Reading the interface between a minibinder and a DUF2813 protein

This site asks a binder to cover greasy leucine and methionine side chains while also accommodating arginines and the polar backbone of neighboring loops. Burying nonpolar surface generally pays, but stripping water from a polar group is costly unless it gets a new partner. The target is a DUF2813 domain-containing protein from Gammaproteobacteria, possibly a single domain of it, and the binder is a helical protein of 93 residues. All structures here are models, and the effects on binding are estimates that no experiment has tested.

Target sequence: MYLERIEVKGFRGINRLSLGLDHTTVLIGENTWGKSSLLRALWCLLGQNAEPYQFGAEDFHRPEDPELAPARHLQLVLTFCEHRPQMCQHSRRLARLCPAWVLHKDKFNRIHYRASAELLEDGTVATLHDFLDGVGKSLPIANAHELVCMLITMNPVFRLRDARTARNGVETLQWGDLSEYRLNELAE

Starting binder: HLEEEVKRLAKEINELIEELEEAIEDLKEELAEDDEDNEGVMAFVEQIEERFEMLKELFEFVKNSDLSNKEKIKTFQNVIARLKVLISIVKQL

Modelled complex:
Amino acid sequence: MYLERIEVKGFRGINRLSLGLDHTTVLIGENTWGKSSLLRALWCLLGQNAEPYQFGAEDFHRPEDPELAPARHLQLVLTFCEHRPQMCQHSRRLARLCPAWVLHKDKFNRIHYRASAELLEDGTVATLHDFLDGVGKSLPIANAHELVCMLITMNPVFRLRDARTARNGVETLQWGDLSEYRLNELAE
Amino acid sequence: HLEEEVKRLAKEINELIEELEEAIEDLKEELAEDDEDNEGVMAFVEQIEERFEMLKELFEFVKNSDLSNKEKIKTFQNVIARLKVLISIVKQL
């Protein structure tokens, strides 16, 4: 499986963004484009811990216009795609492991993982992790926590920290290939 | 004492490495005897093995590093959590 898409709503510097990704996607640009918030979202969900991320009040989008209220809802959706069409349908073992696979019209199965939060009136943050069907409705998944841990472990996000590349101020995120980044992460 | 905790976590990591190696071997034997087409499962097992090799290399690098004991503890706890997830995945397949 690989990370195909990230959708962001109400998170830090991003009001709304939908971005398609591939194995070689590199984010280049100044942080004023919401790039740091996008990298933060990927880091929070896939890189920081082996457990589902818990949102804090600082994660909610704050409009630049002071007359506009801060967001009280945020949502991140990660879409994972299988490498070849219908692999889940040809294996009972894979189908049993992950009940969140959704078959699309292009014959590829996808997992739609949603991490969301509400900023409650008492100032506490309620975090939710769930899985969506092909039309964006929550699936009844009994083992959702274990499934999120699996996605994090199989799709880790690491920061490239080679001293030569770090001097250029460019960060690279990579999915599904740990061998290139593991030593650079420890050096910091 | 932090130094004792580092040694305890390293021992747990070595035990989990042995457990995962055995679980992968058992799964591969089971898949070889199965009548089903296991191409998709074998491709996923290869991804699991890639993640496992990375965790072993991360462990050895940190173990032999001059990082503080506090930093070693944090990294080792993360390695343990990820190894436990991989073991759980392999046993569910």

Every mutation is in the binder. Each mutant is built on the current lead, initially the starting binder, and its mutations carry forward only if it replaces that lead.

The first mutant has isoleucine in place of Val41 and tyrosine in place of Ile89. Val41 rests on target Arg93 and Leu94, and Ile89 on target Leu97, Met150 and Met154. Incorporating the pair is predicted to reduce affinity. Tyr89 gains a hydrogen bond to the backbone of target Glu146, but it loses Met154, while Ile41 loses Leu94. The larger side chains may fit this nonpolar patch less well.

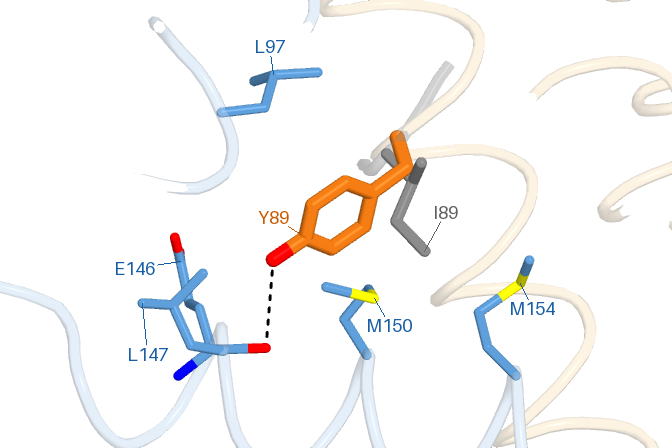
Tyrosine in place of Ile89 near target Leu97, Glu146, Met150 and Met154, with the old side chain gray, the new one orange and target residues blue. The close-ups each come from a single predicted structure, whose polar contacts are dashed; the text counts only contacts that most of the models share.

Next come glutamine in place of Glu36, which grazes target Arg92, and valine in place of Glu57, which has no stable partner. Compared with the current lead, this binder shows essentially no change in predicted affinity. Neither new residue holds on to the target, so little seems to be at stake.

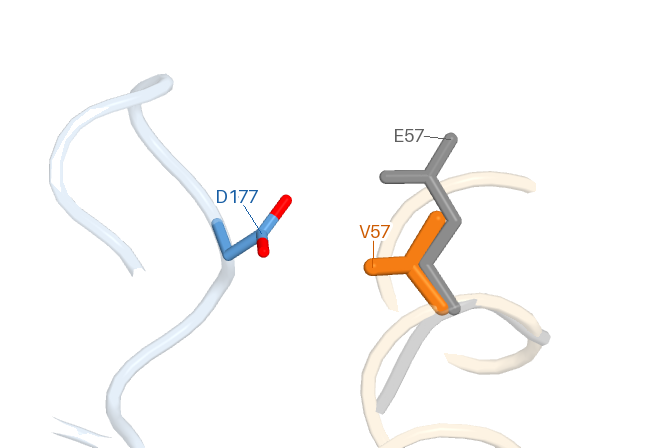
Valine in place of Glu57 near target Asp177, with the old binder laid onto the new pose.

Binder Leu67 sits in a loop and just brushes target Leu186. Putting tyrosine in place of Leu67 should make binding tighter, and this mutant becomes the current lead. The tyrosine only skims target Leu160 and Arg161, but binder Leu55 now packs against target Phe158, and binder Phe61 against Leu160. Binder Arg82 also gains a hydrogen bond to the backbone of target Leu46. The benefit probably comes from this wider settling of the interface.

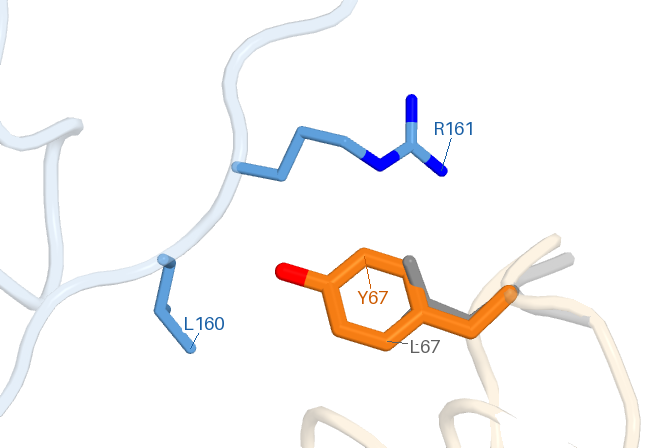
Tyrosine in place of Leu67 near target Leu160 and Arg161, with the old binder laid onto the new pose.

On the second helix, try tyrosine in place of Gly40 and leucine in place of Met54. Gly40 hardly reaches target Met87 and Leu94, while Met54 lies against target Phe158 and Arg182. The combination is computed to be favorable for binding and becomes the current lead. Tyr40 packs against target Arg84, Met87 and His90, whereas Leu54 only grazes Pro156 and Phe158. A ring covering surface that glycine leaves open is a plausible explanation, though neither mutation is tried alone.

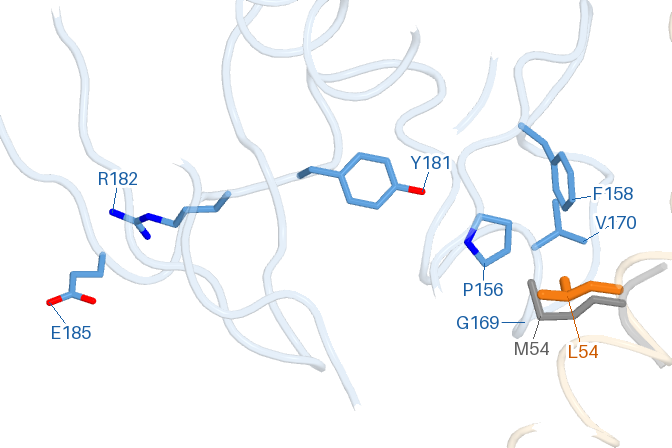
Leucine in place of Met54, with target Pro156, Phe158 and Arg182 among the surrounding residues.

Now take histidine in place of Leu58 and asparagine in place of Tyr67. Leu58 packs on target Phe158 and Leu160, and in the current lead Tyr67 lies along target Arg161 and hydrogen-bonds to its backbone. With both changes, binding is expected to decrease. Neither replacement keeps a steady contact, which suggests that these more polar side chains give up useful packing on the target loop.

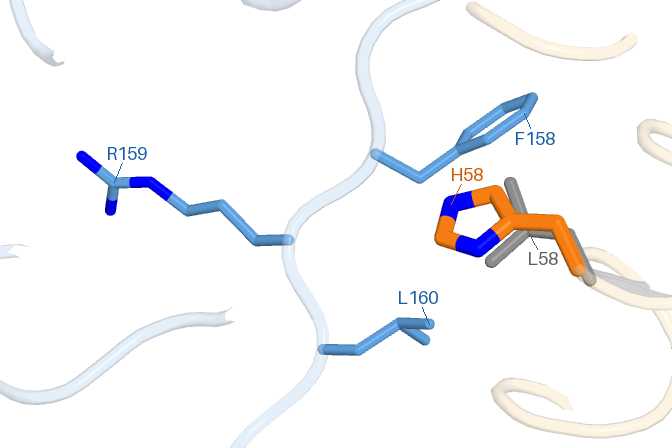
Histidine in place of Leu58 beside target Phe158, Arg159 and Leu160.

Another mutant has asparagine in place of Arg51 and alanine in place of Glu57. Arg51 hydrogen-bonds to the backbone of target Met154 and packs against Met154 and Pro156, while Glu57 has no lasting contact. The prediction classes this mutant as affinity-preserving. Asn51 reproduces the arginine's contacts and Ala57 stays free, so position 51 seems able to work without a positive charge.

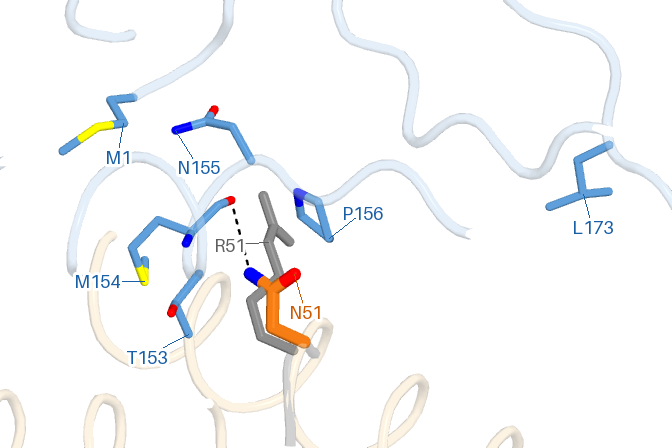
Asparagine in place of Arg51 near target Met1, Met154 and Pro156.

Asparagine in place of Arg51 is then paired with lysine in place of Glu33, a loop residue with no regular partner. Incorporating these is predicted to leave affinity about the same. Lys33 finds no partner either, and Asn51 again keeps the Met154 and Pro156 contacts. In both asparagine mutants, binder Gln47 also picks up target Met154, which may help compensate for the shorter side chain.

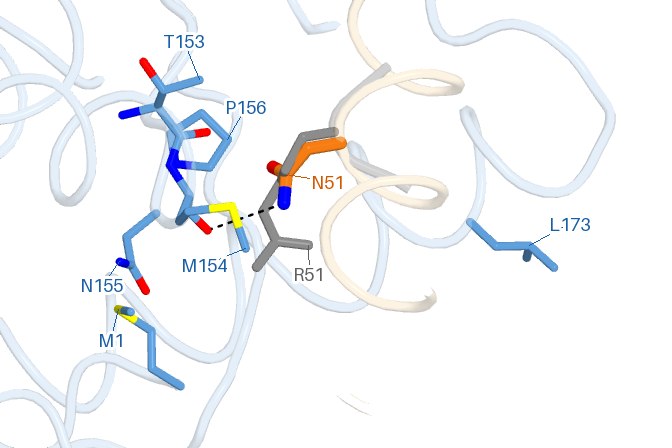
Asparagine in place of Arg51, here from the Lys33 mutant, near target Met1, Met154 and Pro156.

Consider glutamate in place of Asp37 and glutamine in place of Arg82. Asp37 lightly touches target His90. Arg82, on the third helix, hydrogen-bonds to the backbone of target Leu46, Gly47 and Ile152 and packs on Phe158. Against the current lead, this binder shows a large loss of predicted affinity. Glu37 reaches target Ser91 and Arg92, and Gln82 finds Asn49 and Thr153, but the arginine's network is gone. Binder Leu55 and Leu58 also leave Phe158. Glutamine probably lacks the reach and the donors to stand in for a guanidinium group, although the change at 37 may contribute.

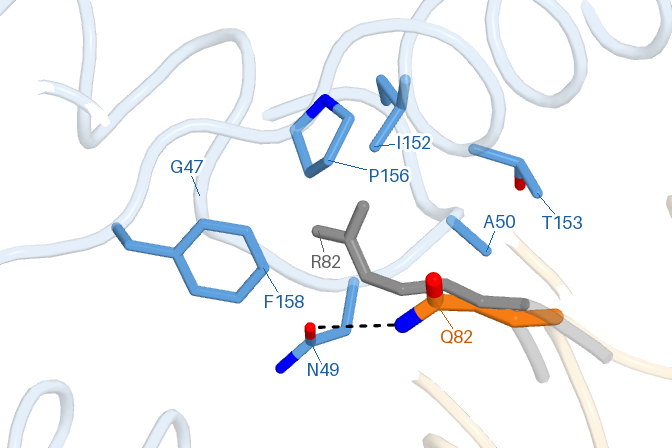
Glutamine in place of Arg82, with target Gly47, Asn49, Ile152, Thr153 and Phe158.

Leu27, on the first helix, makes glancing contact with target Arg93. Adding phenylalanine in place of Leu27 should make binding little different. The ring does pack on Arg93, but binder Leu93 stops packing there and binder Gln92 leaves target Leu97, so gains and losses may cancel.

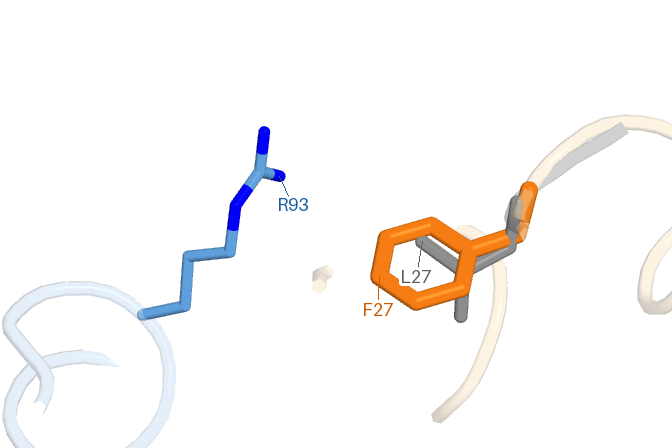
Phenylalanine in place of Leu27 beside target Arg93.

The next mutant carries glutamine in place of Asp66 and threonine in place of Asn78. Asp66 forms a salt bridge with target Arg161, and Asn78 hydrogen-bonds to the backbone of target Gly47. The pair is modeled as unfavorable for binding. Gln66 has no steady partner and Thr78 merely packs on target Gln48, while binder Leu55, Leu58 and Phe61 lose their packing on Phe158 and Leu160. The original polar contacts may help hold that nonpolar stretch in position.

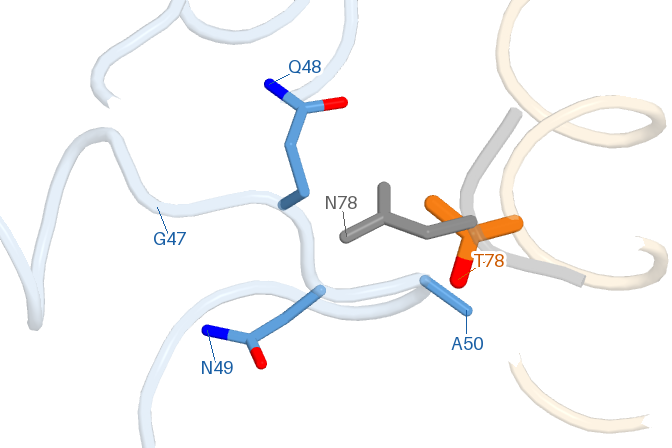
Threonine in place of Asn78 near target Gly47, Gln48, Asn49 and Ala50.

Then come proline in place of Leu31, a loop residue resting on target Arg93, and glutamate in place of Gln47, which hydrogen-bonds to the backbone of target Met1. Binding is expected to increase, and this mutant becomes the current lead. Glu47 keeps the Met1 bond, and Pro31 stays clear of the target. Nearby, binder Asp37 gains a salt bridge to Arg93 as binder Glu30 loses its own, and binder Glu36 engages target His90. Proline may reshape the loop to allow this, or the glutamate may suit the target's positively charged amino terminus; the two effects cannot be separated.

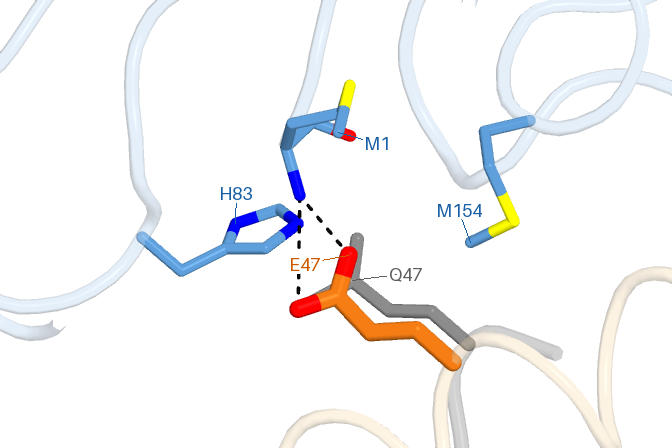
Glutamate in place of Gln47 near target Met1, His83 and Met154.

Binder Glu39 forms a salt bridge with target Arg84. The mutant with aspartate in place of Glu39 is rated affinity-preserving in the prediction. The shorter acid loses the bridge, which suggests that this pairing is worth little, as is common where water competes for the charges.

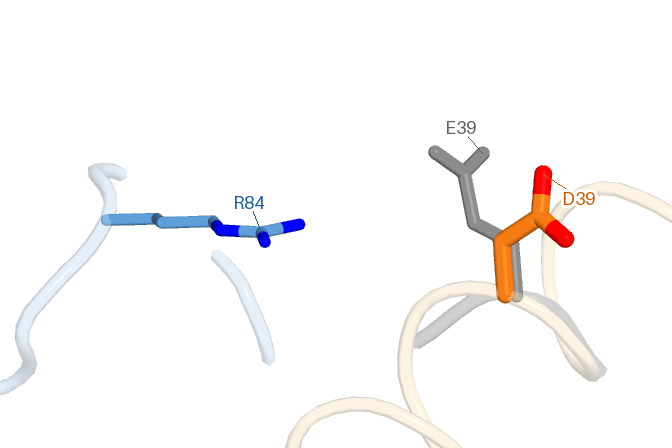
Aspartate in place of Glu39 near target Arg84.

Glu25, on the binder's first helix, has no steady contact with the target. Incorporating lysine in place of Glu25 is not predicted to alter affinity appreciably. The lysine makes no contact either, so the charge reversal is probably too remote to matter.

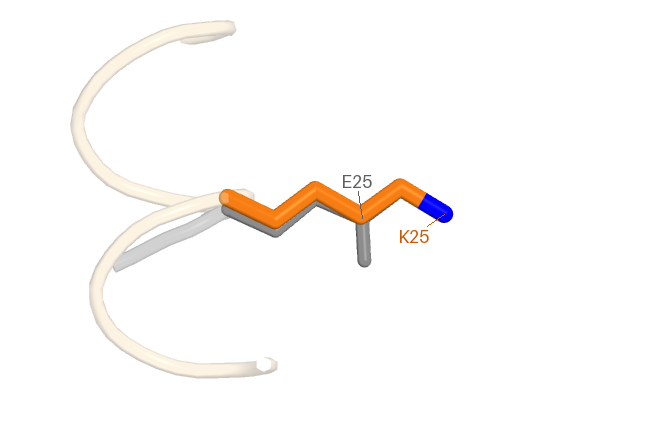
Lysine in place of Glu25, with no target residue close enough to draw.

Now try proline in place of Asp37 and aspartate in place of Leu58. In the current lead, Asp37 hydrogen-bonds to target Ser91 and the Arg92 backbone and pairs with Arg93, while Leu58 packs on target Phe158. This binder shows a large drop in predicted affinity. The model cannot place it with confidence, so no new contacts can be read. Proline cannot make the aspartate's polar bonds, and a charge is a poor neighbor for a phenyl ring, so either could be responsible.

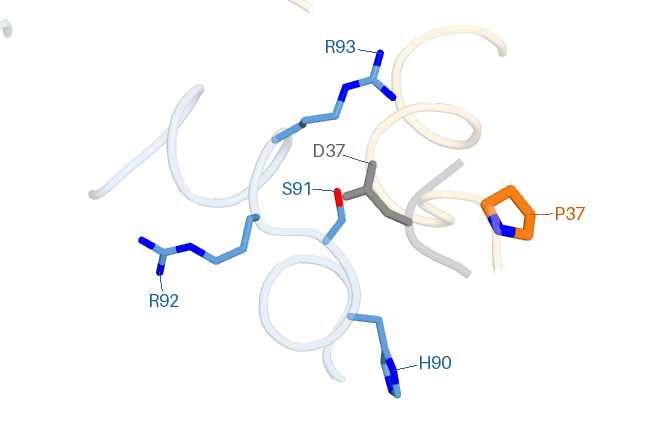
Proline in place of Asp37 near target His90, Ser91, Arg92 and Arg93, with the mutant laid onto the earlier design's pose.

Another pair is asparagine in place of Asp66 and valine in place of Arg82. Asp66 pairs with target Arg161, and Arg82 now bonds to the backbone of target Leu46, Asn49 and Ile152 while lying on Phe158. Adding these mutations should make binding much weaker. Asn66 only brushes Arg161, and Val82 just packs on target Thr153. As with glutamine at 82, losing the backbone network is a likely cause, but here the missing salt bridge may share the blame.

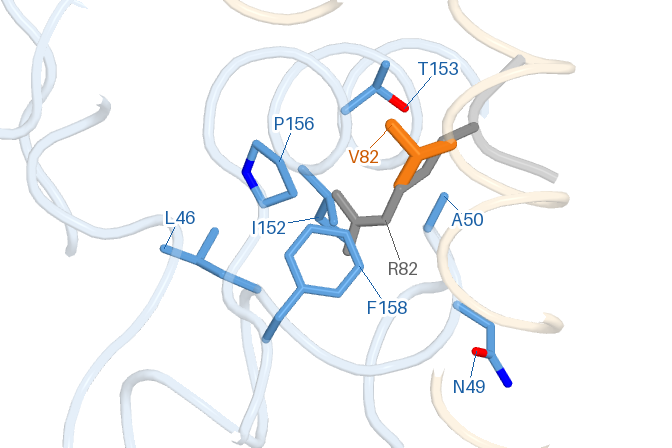
Valine in place of Arg82, with target Leu46, Asn49, Ile152, Thr153 and Phe158.

Take asparagine in place of Phe44 and arginine in place of Glu47. Phe44 sits against target Leu94, Leu97 and Met154, and Glu47 bonds to the backbone of target Met1. The pair is computed to be strongly unfavorable for binding. The binder adopts a different pose, with Asn44 on target Phe158 and Arg47 bonding to the backbone of Leu46, Gln48 and Ile152. Removing the aromatic anchor, reversing the charge, or both may undo the original fit.

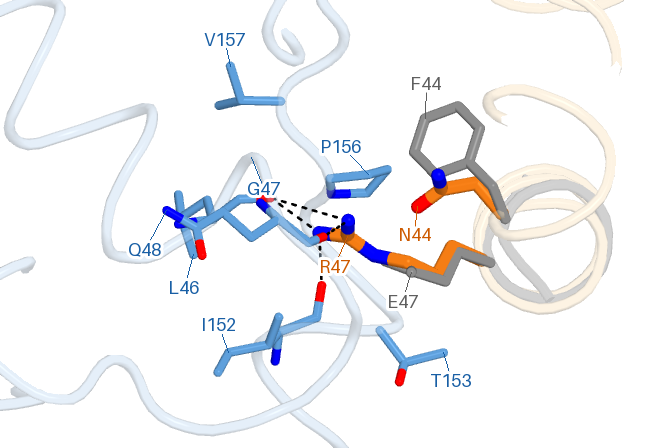
Arginine in place of Glu47 and asparagine in place of Phe44, with target Leu46, Gln48, Ile152 and Pro156 and the old binder laid onto the new pose.

The best design overall carries Pro31, Tyr40, Glu47, Leu54 and Tyr67. It is predicted to bind far better than the starting binder, with a confidently modeled interface.

Final binder: HLEEEVKRLAKEINELIEELEEAIEDLKEEPAEDDEDNEYVMAFVEEIEERFELLKELFEFVKNSDYSNKEKIKTFQNVIARLKVLISIVKQL

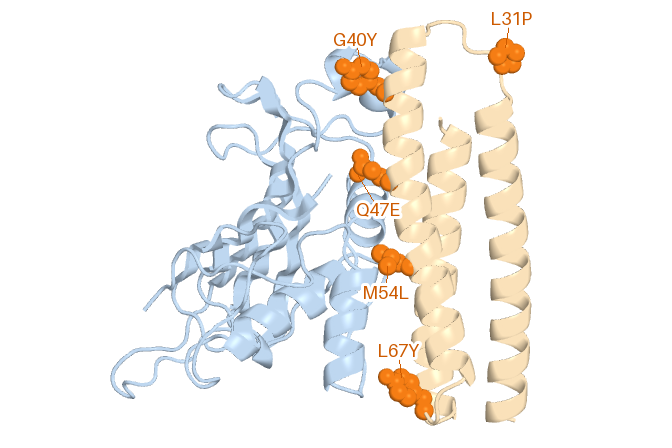
The whole final complex, with the target pale blue, the binder pale orange and side chains that differ from the start as orange spheres.

The predictions favor nonpolar cover for the target's helical patch around Leu94, Leu97, Met150 and Met154, supplied by binder Val41, Phe44, Ile48 and Ile89. They also favor binder Leu55, Leu58 and Phe61 over target Phe158 and Leu160, with tyrosines at binder positions 40 and 67 extending the edges. The preferred polar contacts are binder Arg82 and Asn78 to target backbone, Asp37 to target Ser91 through Arg93, Asp66 to target Arg161, and Glu47 to target Met1. Most of these assignments rest on modeled contacts and paired mutations, so individual contributions remain uncertain.

Binder positions 25, 33 and 57 look tolerant, as do asparagine at 51, aspartate at 39 and phenylalanine at 27. The predictions argue against shortening Arg82, neutralizing Asp66, putting polar side chains at 44 or 58, and enlarging 41 and 89 together. Proline at 37 and arginine at 47 are also best avoided, though each appears only alongside another suspect mutation.